User: How does an antibody grip a patch where positive and negative charges sit among exposed aromatic rings? The target is a mannose-1-phosphate guanyltransferase C-terminal domain-containing protein from Phaseolus angularis.

Target sequence: MFSLLSRLRGFNYGWVKGEIVLGAIGPGCIIEQGVRLKSCTVMRGVRVKWHACISSSIIGWHSTVGQWARVDNMTILGEDVHVCDEIYSNGGVVLPHKEIKSNILKPEIVM

Starting antibody Fv: VH: EVKLHQSGAELVNPGASVKISCKAPGYTSNLAYVEWVKQRPGHGLEWIGEIEPFDDEINYNEKFKDKATFTADTSSNTAYMQLSSLTSDDSAVYYCAKNKLRYWGQGTTVTVSS VL: DIELTQSPSSMYASLGERVTITCKASQDVSNELNWFQQKPGKSPKTLIYHATTLQDGVPSRFSGSGSGQDYSLIISSLEFEDMGIYYCLQIDDSPLTFGGGTKLELK

Modelled complex:
Amino acid sequence: MFSLLSRLRGFNYGWVKGEIVLGAIGPGCIIEQGVRLKSCTVMRGVRVKWHACISSSIIGWHSTVGQWARVDNMTILGEDVHVCDEIYSNGGVVLPHKEIKSNILKPEIVM
Amino acid sequence: EVKLHQSGAELVNPGASVKISCKAPGYTSNLAYVEWVKQRPGHGLEWIGEIEPFDDEINYNEKFKDKATFTADTSSNTAYMQLSSLTSDDSAVYYCAKNKLRYWGQGTTVTVSS
Amino acid sequence: DIELTQSPSSMYASLGERVTITCKASQDVSNELNWFQQKPGKSPKTLIYHATTLQDGVPSRFSGSGSGQDYSLIISSLEFEDMGIYYCLQIDDSPLTFGGGTKLELK
């Protein structure tokens, strides 16, 4: 099985210690040290704080993913969502302008 | 402070194996890597390696790749380290940790009898 | 492997004294450096992570500074409970490596 690593268009993406596999990073993103991105879409203006891990998920415009957070399993964040530090999201579908302070342990919609 | 809970002390014979458990409270913290560390008097601390509990990504320190085996049970949020072919040099306190050694377990003393 | 050199290896200090412990890395570790304390018979306790960030529940008399290859742990006013061994740890590159430790004793 082959893993295809490809250069994302128009970006300075965070290769400090991370790996990008089949993903896209929009313009104006800040990808901090130690971040891992795998099979995910990070839309414009997003900040992913250090050591966060995003896999198989979509992060909407201007959202923030906290340090050591893990966002996984088809999580979809709306615009301007703040995922607090050390939070785990397992398939959360989060409406715009929400702050996620508690883990999402199974797929659910956060309104 | 997050606390990791390790299995109890072990007294084992040379040549045997031992399996140490580490229960991480996965529902109250992000499931980053679980790391394992060896501590002996006079030898400092040594990183044995790490496992990512949800996708089984495993990284061993080259020094320990033939000594240690990591597994995990995500349904119980428990990581395991098995030490094989034990010798007196394996007598030590073993720690598990999370988030690149930010949170530490209480330690498990392994004593290999002569 | 990234080597971490701590200084001093041991020291005596008086209550209320400002204590500084240093850690020099063999290469730039980009602030991926932690400090932890270990008391005899106890498990390690993280004091500082990411070079300068104070761990929750740790007294504000502890602080971290530095960048690149040179890092310091500072205790602004030593208290009796601060006796123990202090270690630096780098998490920048595998294998993760530790400093040799600094034993802090009451004078």
């Amino acid at each position: 099985m082959f893993s295809l690593l490809s250069r994302l268009r128009g970006f300075n993406y965070g290769w400090v210690k991370g790996e990008i596999v089949l993903g896209a990073i929009g313009p104006g993103c800040i990808i901090e040290q130690g971040v891992r991105l795998k099979s995910c879409t990070v839309m414009r203006g997003v900040r992913v704080k250090w050591h966060a891990c995003i896999s198989s998920s979509i992060i909407g415009w201007h959202s923030t993913v906290g340090q050591w957070a893990r966002v996984d399993n088809m999580t979809i964040l709306g615009e301007d969502v703040h995922v607090c530090d050390e939070i785990y999201s397992n398939g959360g579908v989060v409406l715009p302008h929400k702050e996620i302070k508690s883990n999402i342990l199974k797929p659910e919609i956060v309104m | 402070e997050v606390k990791l809970h390790q299995s109890g002390a072990e007294l084992v014979n040379p040549g045997a194996s031992v399996k140490i458990s580490c229960k991480a409270p996965g529902y109250t913290s992000n499931l980053a890597y679980v790391e394992w560390v060896k501590q002996r008097p006079g030898h400092g601390l040594e990183w044995i390696g790490e496992i990512e509990p949800f996708d089984d990504e495993i990284n061993y320190n080259e020094k320990f790749k033939d000594k240690a085996t990591f597994t995990a049970d995500t349904s119980s949020n428990t990581a395991y380290m098995q030490l094989s072919s034990l010798t007196s040099d394996d007598s030590a306190v073993y720690y598990c940790a999370k988030n690149k050694l930010r949170y530490w377990g209480q330690g498990t003393t392994v004593t290999v009898s002569s | 492997d990234i080597e971490l050199t701590q200084s001093p290896s041991s020291m005596y200090a008086s209550l209320g004294e400002r204590v500084t412990i240093t850690c020099k890395a063999s290469q730039d570790v980009s602030n991926e450096l932690n400090w932890f304390q270990q008391k005899p018979g106890k498990s390690p306790k993280t004091l500082i992570y990411h070079a300068t960030t104070l761990q929750d529940g740790v007294p504000s008399r502890f602080s971290g500074s530095g960048s690149g290859q040179d890092y310091s742990l500072i205790i602004s006013s030593l208290e009796f409970e601060d006796m123990g061994i202090y270690y630096c740890l780098q998490i920048d590159d595998s294998p993760l490596t530790f400093g040799g430790g600094t034993k802090l004793e009451l004078k």

Model: It has to satisfy the charges it buries while covering the rings. All structures here are modelled, and every effect on binding is a computed judgment of the interface, not a measurement. Numbering is sequential along each chain. Binder residues carry VH or VL, and unlabelled ones are the target's.

User: What happens in the first trial, VH Y33R with VL S30D?

Model: The pair is predicted to destabilize the complex. VH Y33, in CDR-H1, hydrogen-bonds to R36 and lies against it, while the backbone of VL S30 bonds to Q33. The mutant cannot be placed reliably. Arginine facing R36 may be repelled, though neither mutation is tested alone.

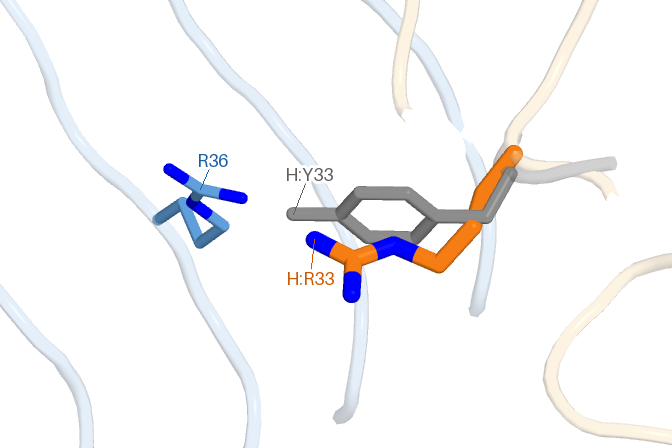
VH Y33R beside R36, with the old side chain gray, the new one orange and target residues blue. Each close-up shows one of several predicted models, with close polar atoms joined by dashes; the text goes by what most predictions agree on, which may be fewer bonds.

User: And VH T28L with VL V29Y?

Model: These are predicted to be harmless, without a gain, so the start remains the running best. VH T28 grazes N103, and leucine grazes E86 instead. VL position 29 makes no lasting contact either way.

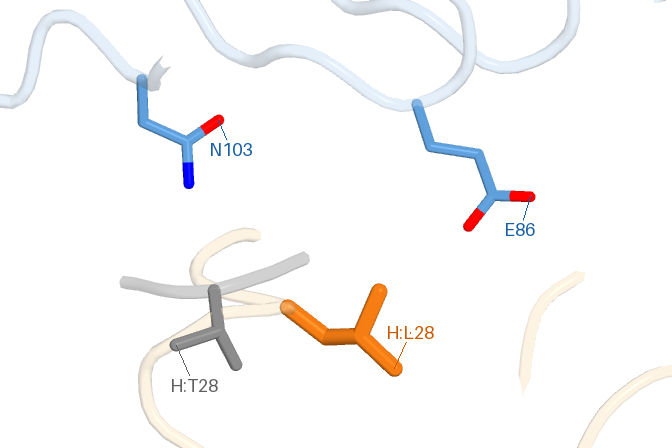
VH T28L with target E86 and N103.

User: What about VH N30T with VL E32V?

Model: That comes out behind in the prediction. VH N30 hydrogen-bonds to the backbone of W68, and VL E32 to Q33 and H51. No dependable pose remains. Shorter, branched side chains probably cannot make those bonds, but either mutation could be responsible.

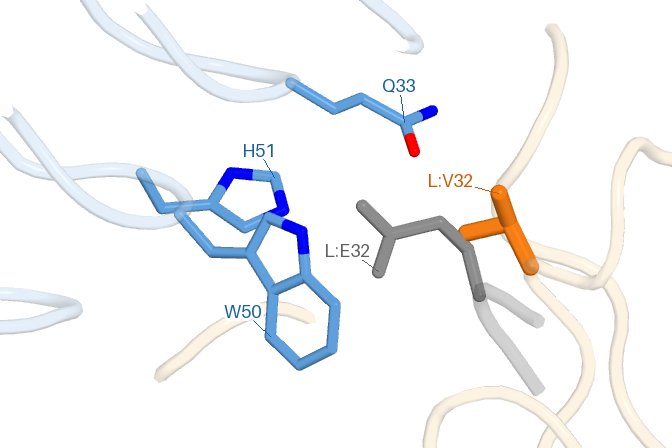
VL E32V with target Q33, W50 and H51.

User: How does VH Y27R fare?

Model: It is predicted to be advantageous and becomes the running best. Tyrosine at this CDR-H1 position rests on L105 and bonds through its backbone to N103. Arginine keeps a backbone bond to N103 and gives up L105, so the contacts don't explain the gain.

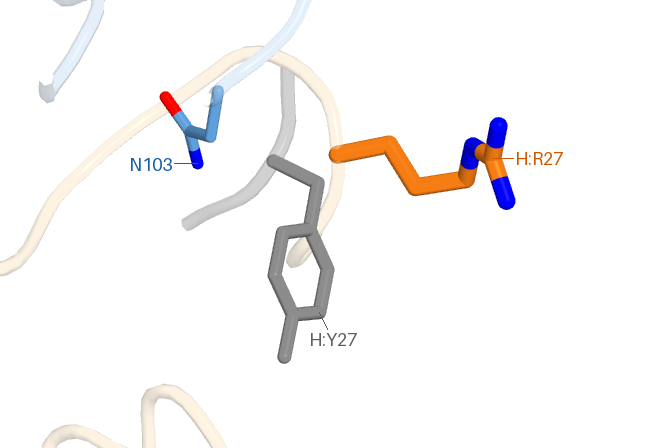
VH Y27R near target N103, with the old binder laid onto the new pose.

User: Suppose we add VH G26V/N99W.

Model: The pair is predicted to stabilize the complex and is carried forward. VH V26 keeps glycine's backbone bond to N103. In CDR-H3, VH N99 touches W68 and hydrogen-bonds to E86; tryptophan does both and spreads across Q67, D85 and E86. VH V2 and VH S29 also reach E86, although VH Y103 loses its bond there. The broad indole plausibly fills this surface better, but valine may contribute too.

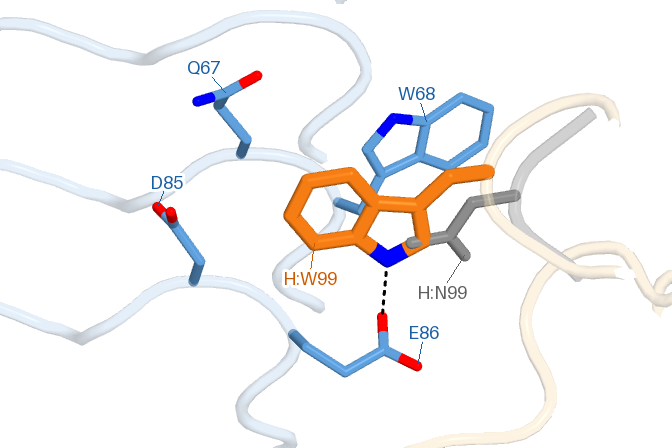
VH N99W with target Q67, W68, D85 and E86.

User: What does VH Y33H do?

Model: It is predicted to be tolerated, about level with the running best, and is not kept. Tyrosine contacts R36 and W68, histidine only W68. Meanwhile VH E57 replaces VH E52 in a salt bridge to R36. A smaller ring seems sufficient here.

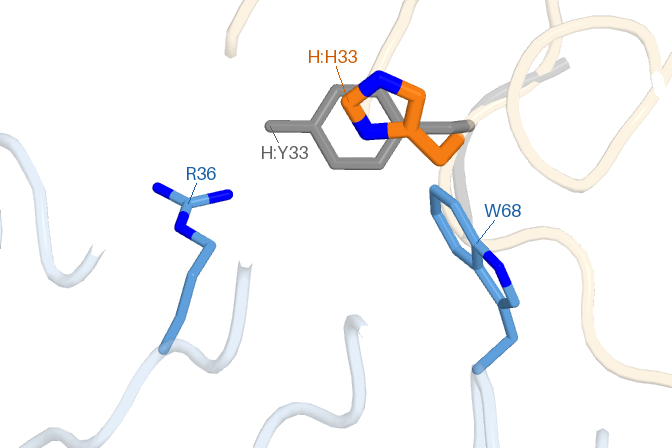
VH Y33H with target R36 and W68.

User: And VL Y49D/D92L?

Model: The prediction is essentially unchanged, and the running best stays. Framework residue VL Y49 leaves W50, and CDR-L3 residue VL D92 loses its backbone bond to K17. Neither replacement holds a contact, suggesting both interactions are dispensable.

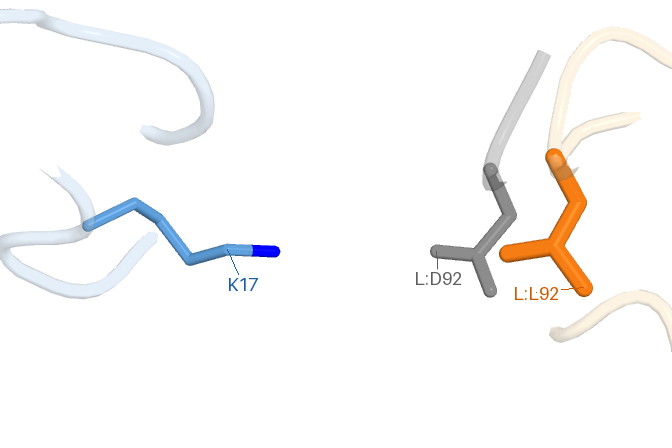
VL D92L near target K17.

User: What comes of VH S29F/W99R?

Model: It is predicted to be severely damaging. Phenylalanine keeps serine's backbone bond to N103 but loses E86. Arginine still touches W68 and E86, yet drops Q67, D85 and tryptophan's hydrogen bond. Despite the nearby acids it forms no salt bridge. The two mutations' shares cannot be separated.

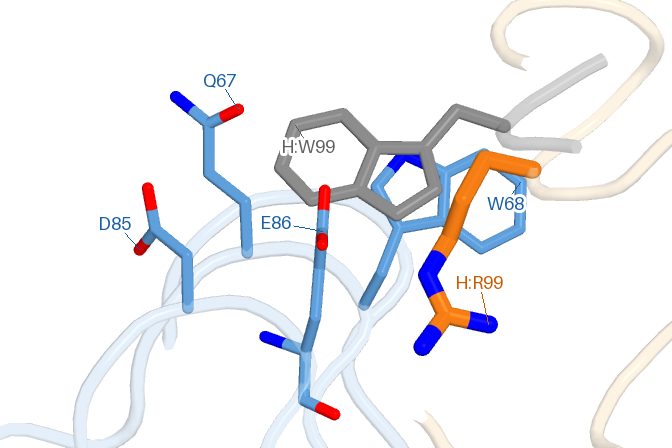
VH W99R with target Q67, W68, D85 and E86.

User: How about VH S29H?

Model: This is predicted to be harmful. Histidine retains the N103 backbone bond and still touches E86, but serine's hydrogen bond to E86 disappears, as does the VH V2 contact there. The ring may crowd a spot suited to a small residue.

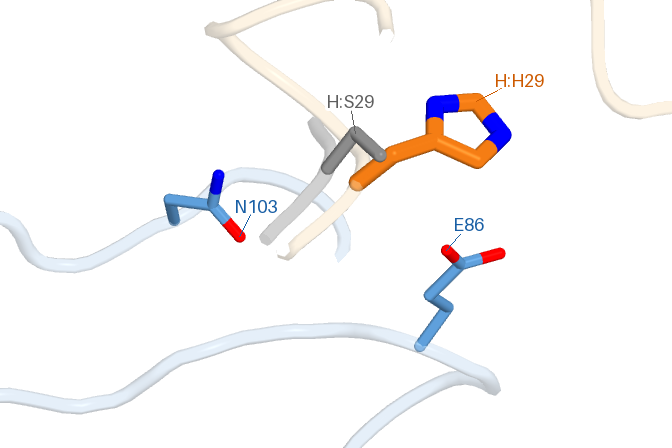
VH S29H with target E86 and N103.

User: And VH W99Q?

Model: Glutamine comes out behind in the prediction. It touches and hydrogen-bonds to W68 and E86, but misses Q67 and D85. VH S29 and VH K98 also let go of E86. Hydrogen bonds apparently cannot replace the indole's breadth.

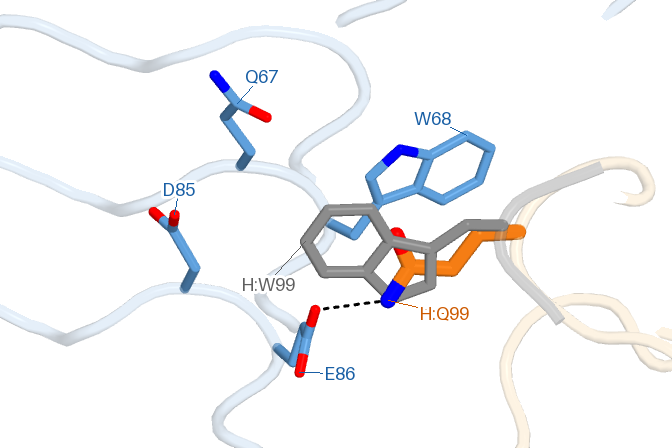
VH W99Q with target Q67, W68, D85 and E86.

User: What is the effect of VH T28K?

Model: The mutation is predicted to destabilize the complex. Threonine only brushes E86, I87, K101 and N103, and lysine does likewise, adding D85. A positive charge near K101 might be unwelcome, but these faint contacts give no clear reason.

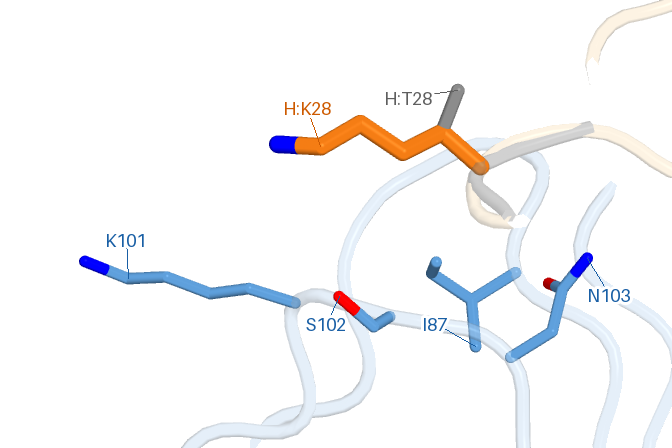
VH T28K with target I87, K101, S102 and N103.

User: Now VH F54Q?

Model: It falls far behind in the prediction. This CDR-H2 phenylalanine lies against R70 and Y88, and with glutamine the model finds no convincing pose. A ring can pair with both a guanidinium group and another aromatic, which a flexible amide presumably does poorly.

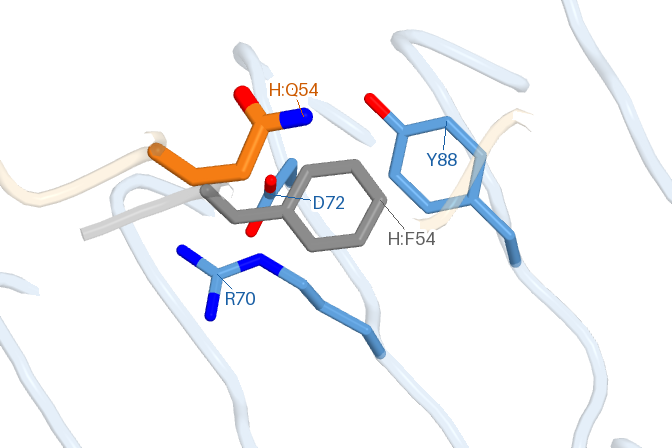
VH F54Q with target R70, D72 and Y88.

User: What about VH W99L?

Model: Leucine is predicted to be very harmful. It touches W68 and E86, but loses Q67, D85 and the hydrogen bond, while VH V2 and VH S29 leave E86. It fares worse than glutamine, suggesting that this position wants a hydrogen-bond donor as well as size.

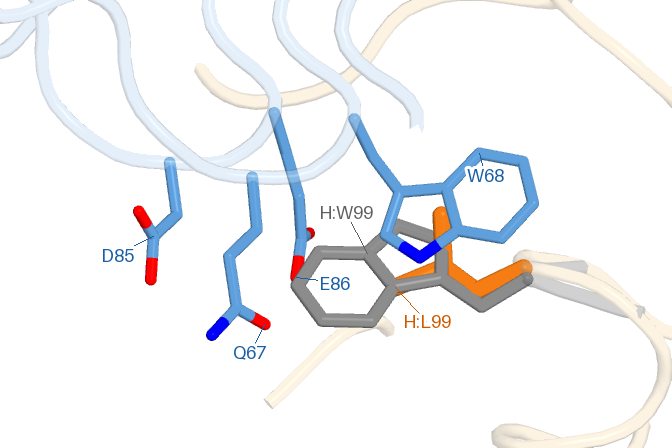
VH W99L with target Q67, W68, D85 and E86.

User: And VH V26A/N30H?

Model: Together they are predicted to destabilize the complex greatly. Alanine loses valine's backbone bond to N103. Asparagine bonds to the backbones of W68 and E86; histidine keeps only W68 and leans on R70 and Y88. CDR-H1 seems to lose two footholds, and either could matter.

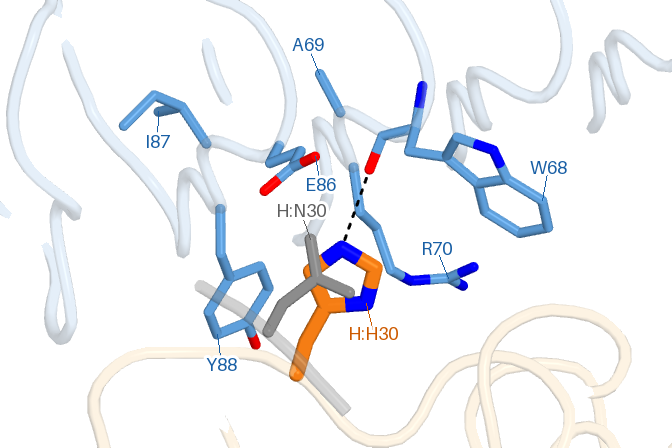
VH N30H with target W68, A69, R70, E86, I87 and Y88.

User: How does VH F54Y fare?

Model: It is predicted to be helpful and becomes the running best. Tyrosine keeps the ring against R70 and Y88. VH N30 settles closer to E86, with a backbone-to-backbone bond, while VH S29 loses its hydrogen bond there. The hydroxyl has no evident partner, though a more electron-rich ring may suit R70.

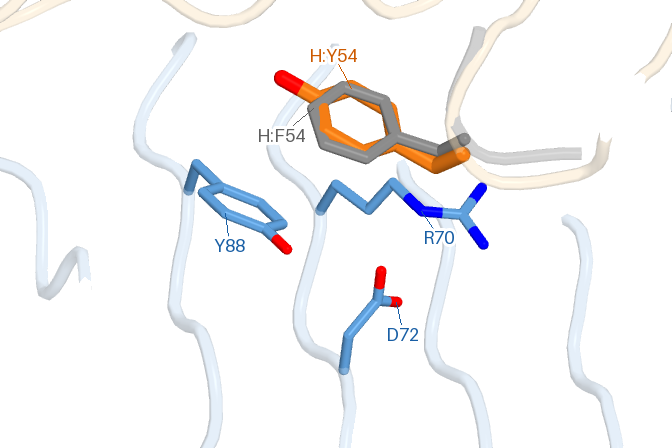
VH F54Y with target R70, D72 and Y88.

User: What happens with VH S29F/D55K?

Model: The pair is predicted to be highly damaging, and the pose moves. In CDR-H2, VH D55 forms salt bridges with R36, K38 and R70; lysine abandons all three for C53 and S55. Phenylalanine loses serine's contacts with E86 and N103. Charge reversal beside a basic cluster is a likely cause, but is not isolated.

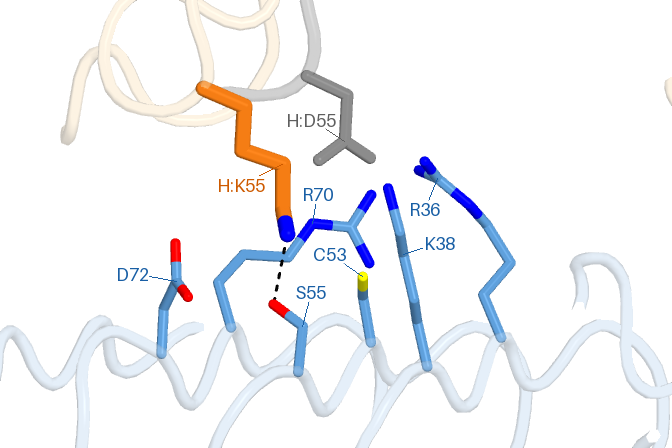
VH D55K with target R36, K38, C53, S55, R70 and D72.

User: And VH E52W?

Model: Tryptophan comes out far behind in the prediction. This CDR-H2 glutamate pairs with R36 and R70, whereas the indole merely rests on R36 and C53. VH D55 also loses K38. VH E57 picks up R36, apparently too little to compensate for a bulky neutral residue among these charges.

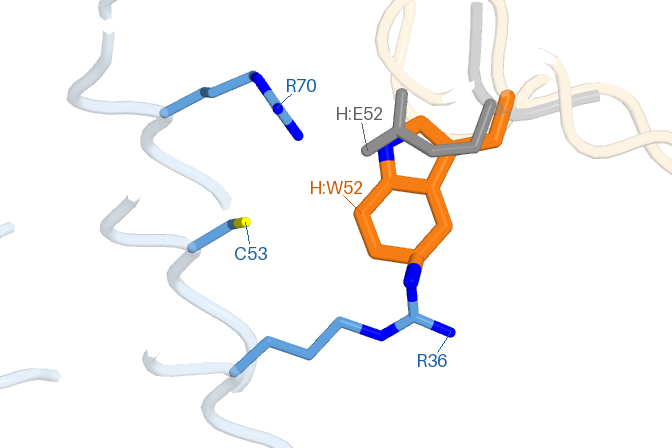
VH E52W with target R36, C53 and R70.

User: What of VH W99L with VL E32V?

Model: They are predicted to destabilize the complex sharply. Leucine again contacts only W68 and E86, and valine loses glutamate's hydrogen bond to Q33. VH W99L alone already carries a large penalty, so valine's part is unclear.

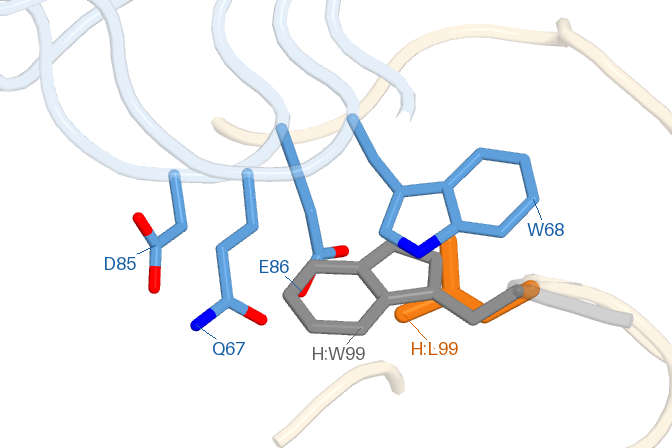
VH W99L with target Q67, W68, D85 and E86.

User: Which design is best overall?

Model: The one with VH G26V/Y27R/F54Y/N99W and an unchanged VL. It comes out far ahead of the start in the prediction, with a confidently modelled interface, though real binding is unknown.

Final sequences: VH: EVKLHQSGAELVNPGASVKISCKAPVRTSNLAYVEWVKQRPGHGLEWIGEIEPYDDEINYNEKFKDKATFTADTSSNTAYMQLSSLTSDDSAVYYCAKWKLRYWGQGTTVTVSS VL: DIELTQSPSSMYASLGERVTITCKASQDVSNELNWFQQKPGKSPKTLIYHATTLQDGVPSRFSGSGSGQDYSLIISSLEFEDMGIYYCLQIDDSPLTFGGGTKLELK

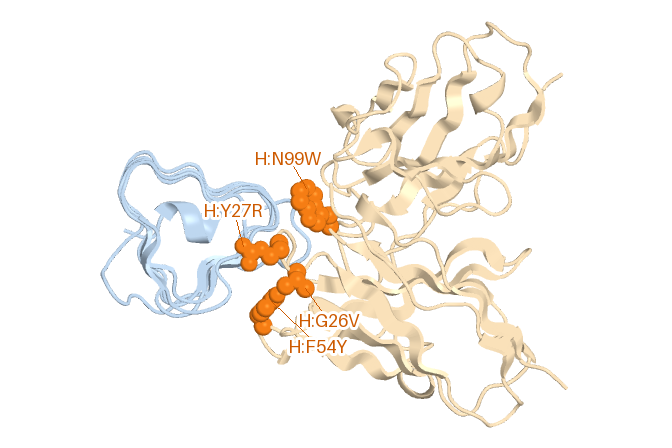
The whole final complex, with the target pale blue, the binder pale orange and side chains that differ from the start as orange spheres.

User: So what does this target want from a binder?

Model: The predictions favor three main features: tryptophan at VH 99, spanning Q67, W68, D85 and E86; an aromatic at VH 54, preferably tyrosine, against R70 and Y88; and acids at VH 52 and VH 55 facing the R36, K38 and R70 cluster.

In CDR-H1 they favor valine at VH 26 and arginine at VH 27, whose backbones hold N103, with small polar serine at VH 29 and asparagine at VH 30 beside E86. VH 33 accepts tyrosine or histidine, while VL 49 and VL 92 appear permissive.

They disfavor smaller side chains at VH 99, losing the ring at VH 54, bulk at VH 29 or VH 52, and lysine at VH 28. Positive charges facing the basic cluster also look risky, though that evidence comes only from paired mutations.